# Designing a minibinder for ribose 5-phosphate isomerase B

The target is ribose 5-phosphate isomerase B from an Elusimicrobiota bacterium.

Target sequence: MRKASSIIAIGSDHAGWALKNTLLRFLSRRGFRVLNFGCDNDQTRVDYPDYAKSVALAVHRKKADMGVLCCGTGIGMSIAANKIPGIRAAVVWNQRSATLAKEHNAANILCLSGRLLSIPQAKRSLLAFLSAEVSTEPRHKKRIKKIAALERNHQ

Starting binder: MNFEDDGDFLFDEEEQLEDVADEMILVMSQNKEQYKNLMDFKDGKLTDEELKEKAAAYFFENPEKLPSSMLKLFKKYLPEILDLFIKFLKIAFQ

This is the structural model for those sequences.
Amino acid sequence: MRKASSIIAIGSDHAGWALKNTLLRFLSRRGFRVLNFGCDNDQTRVDYPDYAKSVALAVHRKKADMGVLCCGTGIGMSIAANKIPGIRAAVVWNQRSATLAKEHNAANILCLSGRLLSIPQAKRSLLAFLSAEVSTEPRHKKRIKKIAALERNHQ
Amino acid sequence: MNFEDDGDFLFDEEEQLEDVADEMILVMSQNKEQYKNLMDFKDGKLTDEELKEKAAAYFFENPEKLPSSMLKLFKKYLPEILDLFIKFLKIAFQ
Repeated sequence: MRKASSIIAIGSDHAGWALKNTLLRFLSRRGFRVLNFGCDNDQTRVDYPDYAKSVALAVHRKKADMGVLCCGTGIGMSIAANKIPGIRAAVVWNQRSATLAKEHNAANILCLSGRLLSIPQAKRSLLAFLSAEVSTEPRHKKRIKKIAALERNHQ
Repeated sequence: MNFEDDGDFLFDEEEQLEDVADEMILVMSQNKEQYKNLMDFKDGKLTDEELKEKAAAYFFENPEKLPSSMLKLFKKYLPEILDLFIKFLKIAFQ
């Protein structure tokens, strides 16, 4: 069974809002349920870590199966999201990096640059991430467990 | 180096025109003056036609801001792309 009915949390800062809106429409057309955490036409001012937190908490609490964060480079969003336990946010820039983020790193949040990616590049990266499956190879499983252990050891 | 040159389309021609409209919004959102134009439109300070004129002028003056495949479609299907551009902005600002 395809996971097209999966729940995806999406968010952005002001630099990524255009990309976010494009991807929201794109995912909705493909049958995904998309939870939009902003930033939108709301005049309330918030900083990018607030949007990263909202998406990451939705994934952490299993309200969404995965997340998408859009900003200028994606770097700040990934740093902020990765502070939430259980979150593996990855900045990707093409189909291959998106596939590897899922397969090797079990990424559950995809961070995309509105500044560095064209719309087709972002769509291709997102589709590659959605299509990829987490690797069953022991070396990748071991490394993911070590990442998780860092969270427990440094509370 | 221009990462935007990997502008190959994923889908049919209709979606290709939509991608151009979305790319225009994305590019304008990254430029201070053009971002102000988008917000002025959101705030009702610009009409549909006023924003279309500003957007068209911007990309004619700055053709390198669109991947060459998109620029080709932009020039060929300008009225249709500008209609989609406005449509998508209205959806975004709802």

Every structure and binding change here is computed, not measured.

## The binder's first loop and helix 2

Problem: The first step edits the binder with Leu10Glu in a loop and Tyr35Trp in helix 2, where neither residue steadily touches the target. Is this variant predicted to bind worse?

Solution: No, better, and both edits carry forward. Glu10 makes no steady contact, but Trp35 packs against the target's His14 and Trp17, and binder Ala92 now reaches that tryptophan too. The larger ring probably helps, though the edits are not separated.

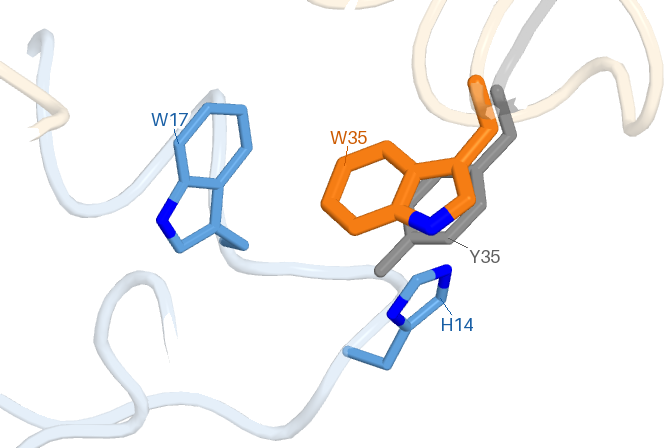
Tyr35Trp beside target His14 and Trp17, with the old side chain gray, the new orange and target residues blue. Here and below, any dashes link polar atoms that lie close in one sampled model; the discussion ignores those that don't recur across predictions.

## Helix 1 and its neighbors

Problem: Binder Asp22, in helix 1, forms a salt bridge with target Arg25, hydrogen-bonds to Thr22 and touches Ile119. Ala92, in helix 5, meets target Trp17 and Asn21. Are Asp22Leu and Ala92Ile bad news for predicted binding?

Solution: Yes, very bad news. No reliable binding arrangement emerges. Leucine cannot make aspartate's polar bonds, and isoleucine may crowd the space alanine fills.

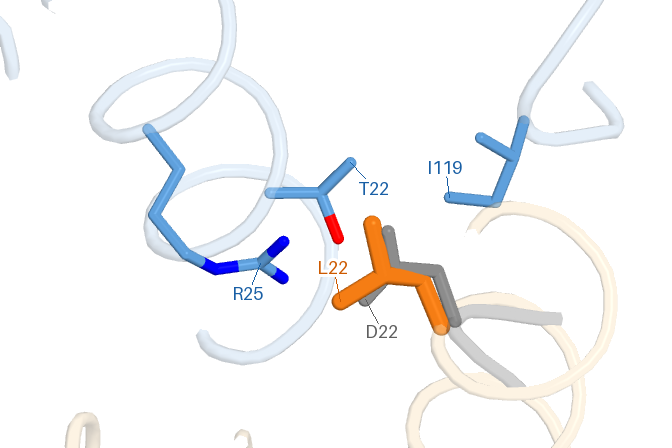
Asp22Leu overlaid on the earlier pose, with target Thr22, Arg25 and Ile119.

Problem: In helix 1, Glu23 rests on target Ser118 and Ile119, hydrogen-bonding to the latter's backbone. Gln30 bonds to target Gly114's backbone and touches Arg115. Do Glu23Tyr and Gln30Val weaken or strengthen the modelled association?

Solution: They weaken it greatly, leaving the binder's placement uncertain. Both backbone bonds are probably at risk, since valine has no polar group and tyrosine holds its hydroxyl farther out.

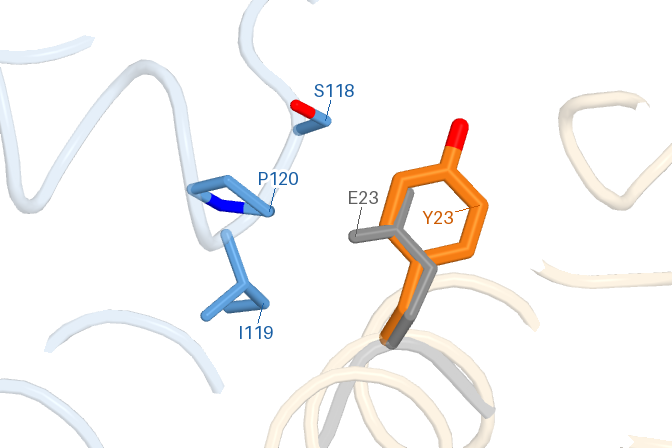
Glu23Tyr overlaid on the earlier pose, with target Ser118, Ile119 and Pro120.

Problem: Glu15, in helix 1, grazes target Phe26, Arg30 and Lys123, while Leu89, in helix 5, brushes target Trp17. If the best design so far acquires Glu15Phe and Leu89Met, which way does predicted binding move?

Solution: Sharply downward, with no convincing complex. Such light contacts explain little, although losing an acid near two basic residues may matter.

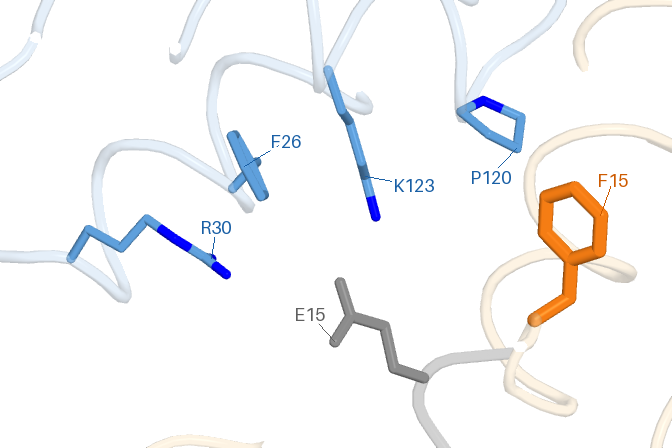
Glu15Phe overlaid on the earlier pose, with target Phe26, Arg30 and Lys123.

Problem: Lys42, in helix 2, lies against target Asn41, and Phe88, in helix 5, against target Arg25. Is a variant with Lys42Thr and Phe88Tyr expected to bind worse?

Solution: Yes, worse. Tyr88 keeps its packing and adds a hydrogen bond to target Arg29, and binder Asp19 settles against target Lys123. However, Thr42 loses steady contact, perhaps because it is too short.

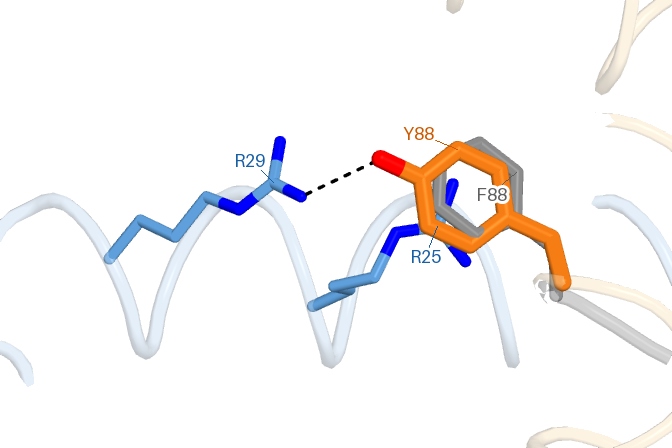
Phe88Tyr beside target Arg25 and Arg29.

Problem: Asp22 pairs with target Arg25 and Thr22, and Ser29, farther along helix 1, sits against target Trp17. Would Asp22Lys and Ser29Tyr be bad news for computed binding?

Solution: Yes, severely so, and the model cannot settle on a pose. Lysine would bring a positive charge up to an arginine, while tyrosine may be too bulky for serine's place.

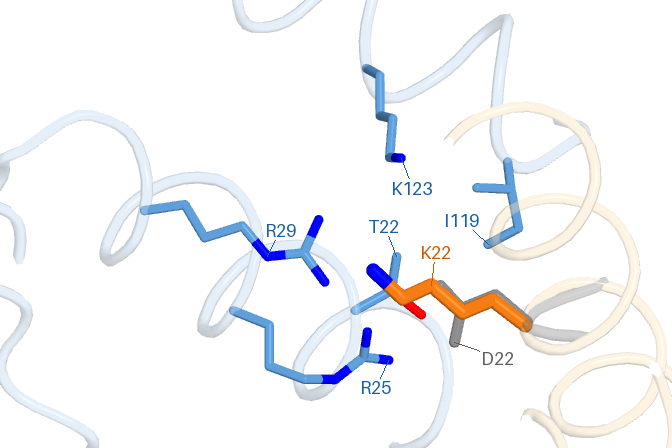
Asp22Lys overlaid on the earlier pose, with target Thr22, Arg25 and Arg29.

Problem: Glu23 bonds to target Ile119's backbone, and Lys42 touches target Asn41. Do Glu23Met and Lys42Glu weaken or strengthen the predicted association?

Solution: They weaken it drastically, and no dependable pose remains. Methionine has the reach but lacks glutamate's hydrogen-bonding oxygens. Glu42 might also be repelled by the target's nearby Asp42.

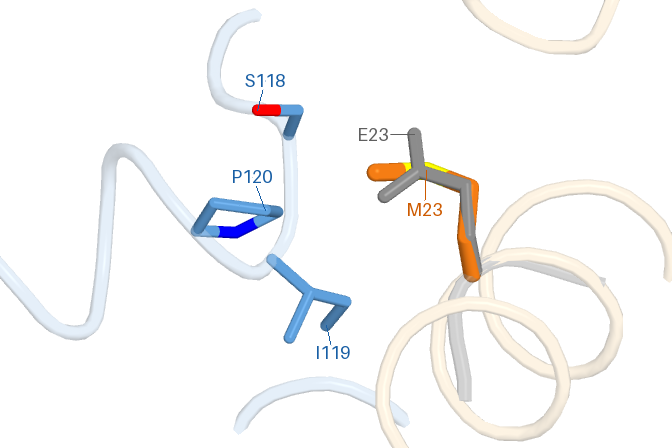
Glu23Met overlaid on the earlier pose, with target Ser118, Ile119 and Pro120.

Problem: Ile25, in helix 1, skims target Trp17 and Ala18, and Trp35 covers target His14 and Trp17. With Ile25Leu and Trp35Tyr, where does modelled binding go?

Solution: Downward. Leu25 packs on target Ala18, but Tyr35 holds only His14. This fits the idea that the larger ring spans both target residues better.

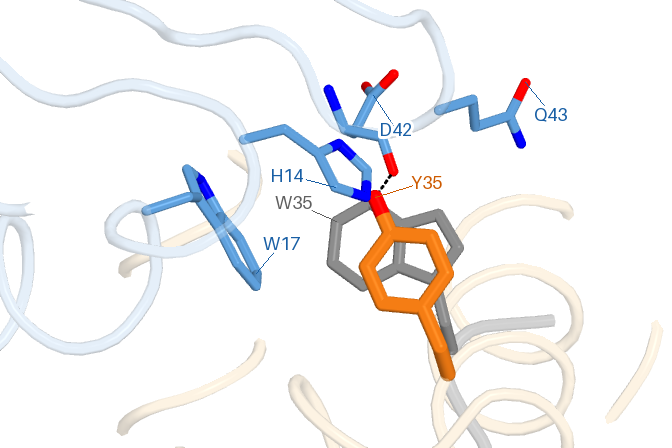
Trp35Tyr beside target His14 and Trp17.

Problem: Glu23 contacts target Ser118 and Ile119, and Ser29 contacts target Trp17. Is the variant carrying Glu23Leu and Ser29Tyr predicted to bind worse?

Solution: Yes, far worse, without a trustworthy pose. Leucine cannot form the backbone hydrogen bond, and tyrosine may again crowd position 29. Either could be responsible.

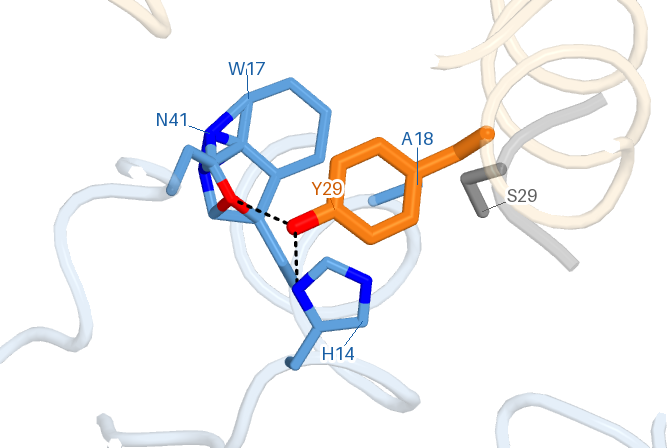
Ser29Tyr with target His14, Trp17, Ala18 and Asn41.

Problem: Neighbors Asp22 and Glu23 both touch target Ile119, and each makes polar bonds to the target. Are Asp22Tyr and Glu23Trp bad news for expected binding?

Solution: Yes, very much so. The complex becomes uncertain, probably because two large rings cannot reproduce the acids' bonds or fit their space.

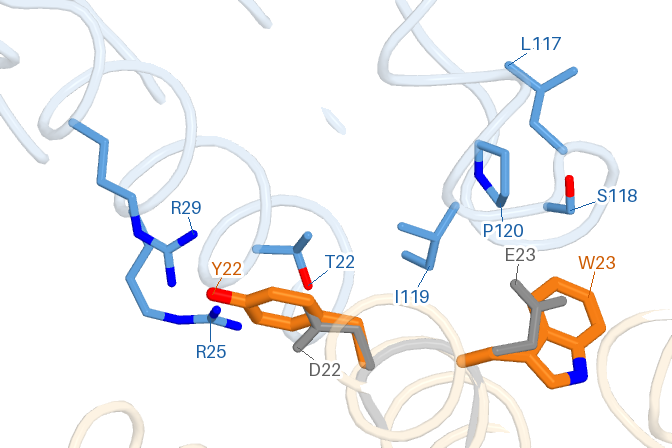
Asp22Tyr and Glu23Trp overlaid on the earlier pose, with target Thr22, Arg25, Ser118 and Ile119.

Problem: Ser29 and Trp35 both lean on target Trp17, and Trp35 also meets target His14. Do Ser29Ala and Trp35Tyr weaken or strengthen the computed association?

Solution: They weaken it greatly. Ala29 only brushes target Ala18. Tyr35 touches Trp17 but not His14, and binder Ala92 loses Trp17. Binder Asp6 gains contacts with target Asn94 and Gln95, but these apparently cannot offset the thinner packing.

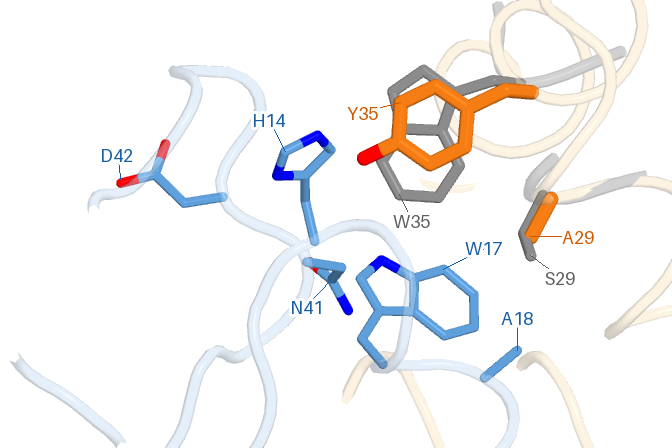
Ser29Ala and Trp35Tyr with target His14, Trp17 and Ala18.

Problem: Take the same two binder residues against target Trp17. If the best design so far acquires Ser29Ile and Trp35Gln, which direction does predicted binding take?

Solution: Steeply downward, with no credible pose. Glutamine gives up the aromatic surface, and branched isoleucine may not fit where serine does.

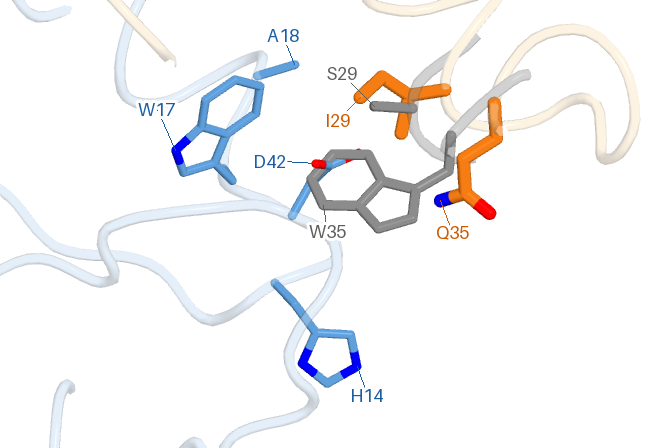
Ser29Ile and Trp35Gln with target His14, Trp17 and Ala18.

## Helices 4 and 5 and surrounding positions

Problem: Leu89 lightly touches target Trp17, and the binder's terminal Gln94 has no steady partner. Is a variant with Leu89Tyr and Gln94His modelled to bind worse?

Solution: Yes, worse. Tyr89 packs on target Trp17, His94 stays free, and binder Lys42 gains a salt bridge with target Asp42. These contacts do not explain the decline.

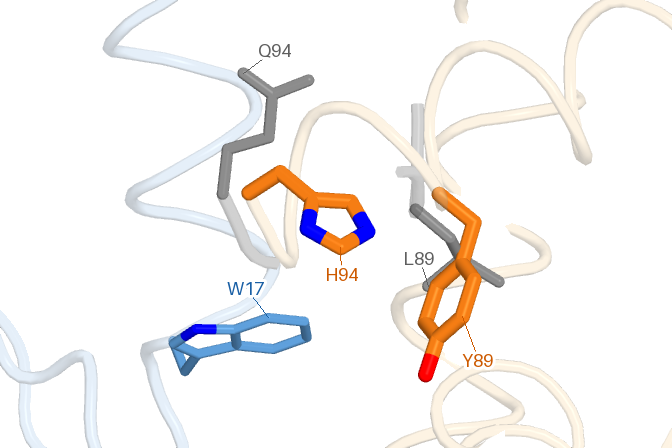
Leu89Tyr and Gln94His, with target Trp17.

Problem: Return to Lys42 on target Asn41 and Phe88 on target Arg25. Are Lys42Arg and Phe88Tyr bad news for predicted binding?

Solution: No, neither good nor bad, and the edits are not kept. Tyr88 again bonds to target Arg29, while Arg42 grazes target Asn41 and Gln43. This variant differs from the Lys42Thr one only at position 42, suggesting that a long, basic side chain suits it better.

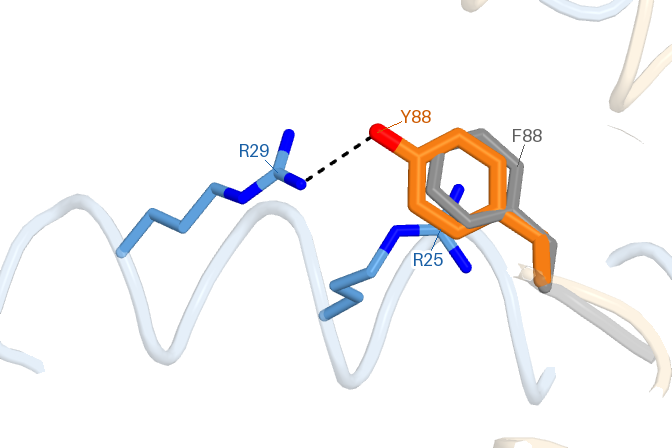
Phe88Tyr with target Arg25 and Arg29.

Problem: Met70, in helix 4, rests on target Pro120, and Ile91, in helix 5, on target Arg25. Do Met70Tyr and Ile91Trp weaken or strengthen the expected association?

Solution: They weaken it substantially. Tyr70 keeps Pro120, and Trp91 spreads over target Asn21, Leu24 and Arg25. Yet binder Asp19 loses target Pro120 and binder Ala92 loses target Asn21, so the added bulk may displace its neighbors.

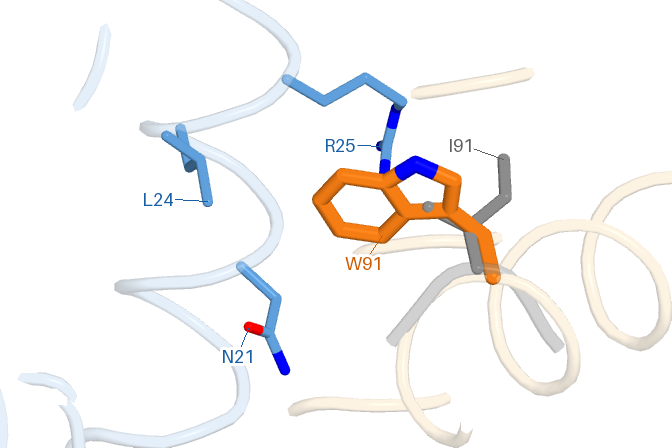
Ile91Trp beside target Asn21, Leu24 and Arg25.

Problem: Glu23 packs on target Ser118 and Ile119 and bonds to the latter's backbone. Met39, in helix 2, has no steady contact. With Glu23Gln and Met39Arg, which way does computed binding move?

Solution: Upward, and both edits carry forward. Gln23 preserves glutamate's contacts, Arg39 brushes target Asn41, and binder Asp19 packs on target Lys123. Glutamine offers a similar shape and can hydrogen-bond without a charge, which may suit this spot, but neither edit alone can be credited.

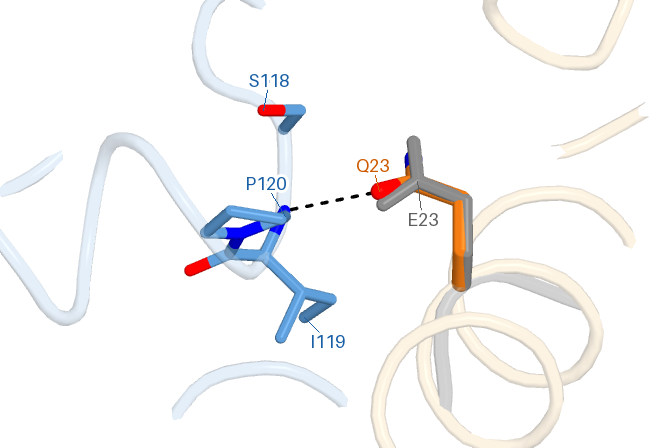
Glu23Gln beside target Ser118, Ile119 and Pro120.

Problem: Asp8, in the first loop, has no steady contact, and Met70 touches target Pro120. Is the variant with Asp8Asn and Met70Gln predicted to bind worse?

Solution: No, about equally, so the best design so far stands. Asn8 stays free, Gln70 only skims the proline, and binder Phe11 loses contact with it. This packing seems to tolerate some loosening.

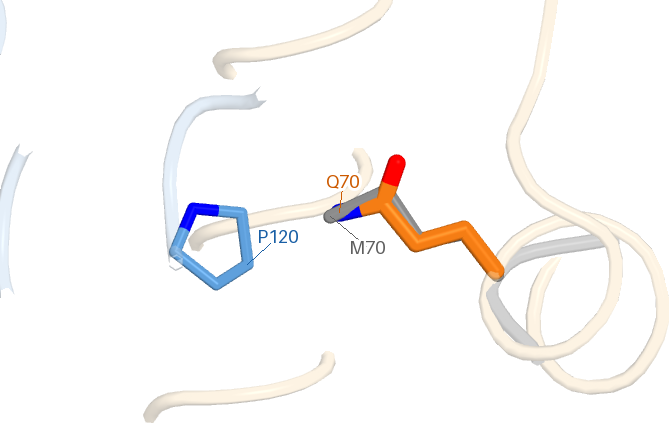
Met70Gln beside target Pro120.

## The whole interface

The best design overall carries Leu10Glu, Glu23Gln, Tyr35Trp and Met39Arg. It is predicted to bind far better than the start, with a confidently modelled interface.

Final binder: MNFEDDGDFEFDEEEQLEDVADQMILVMSQNKEQWKNLRDFKDGKLTDEELKEKAAAYFFENPEKLPSSMLKLFKKYLPEILDLFIKFLKIAFQ

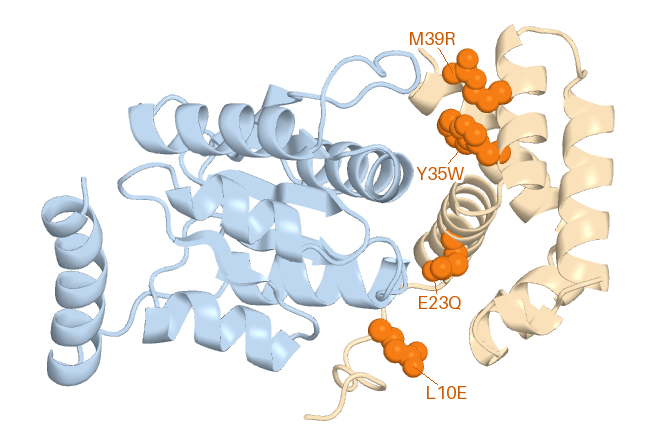
The final complex, with the target pale blue, the binder pale orange and side chains differing from the start as orange spheres.

The predictions favor an acidic helix 1 facing the target's basic residues: binder Glu15 and Asp19 pair with Lys123, Glu18 with Arg29, and Asp22 with Arg25. They also favor polar side chains that reach the target's backbone, with Gln23 bonding to Ile119 and Gln30 to Gly114. Between them, binder Leu26 supplies nonpolar packing.

Around target Trp17, the favored arrangement combines the binder's large Trp35 and Phe93 with its small Ser29 and Ala92. Elsewhere, binder Phe88 covers target Arg25, and Phe9 and Phe11 pack on target Arg124 and Leu127. Binder position 42 appears to prefer lysine or arginine.

Because edits come in pairs, individual blame is uncertain. Still, the predictions argue against replacing Asp22 or Ser29, putting hydrophobic or aromatic residues at 23, shrinking Trp35, or adding bulk at 91 and 92.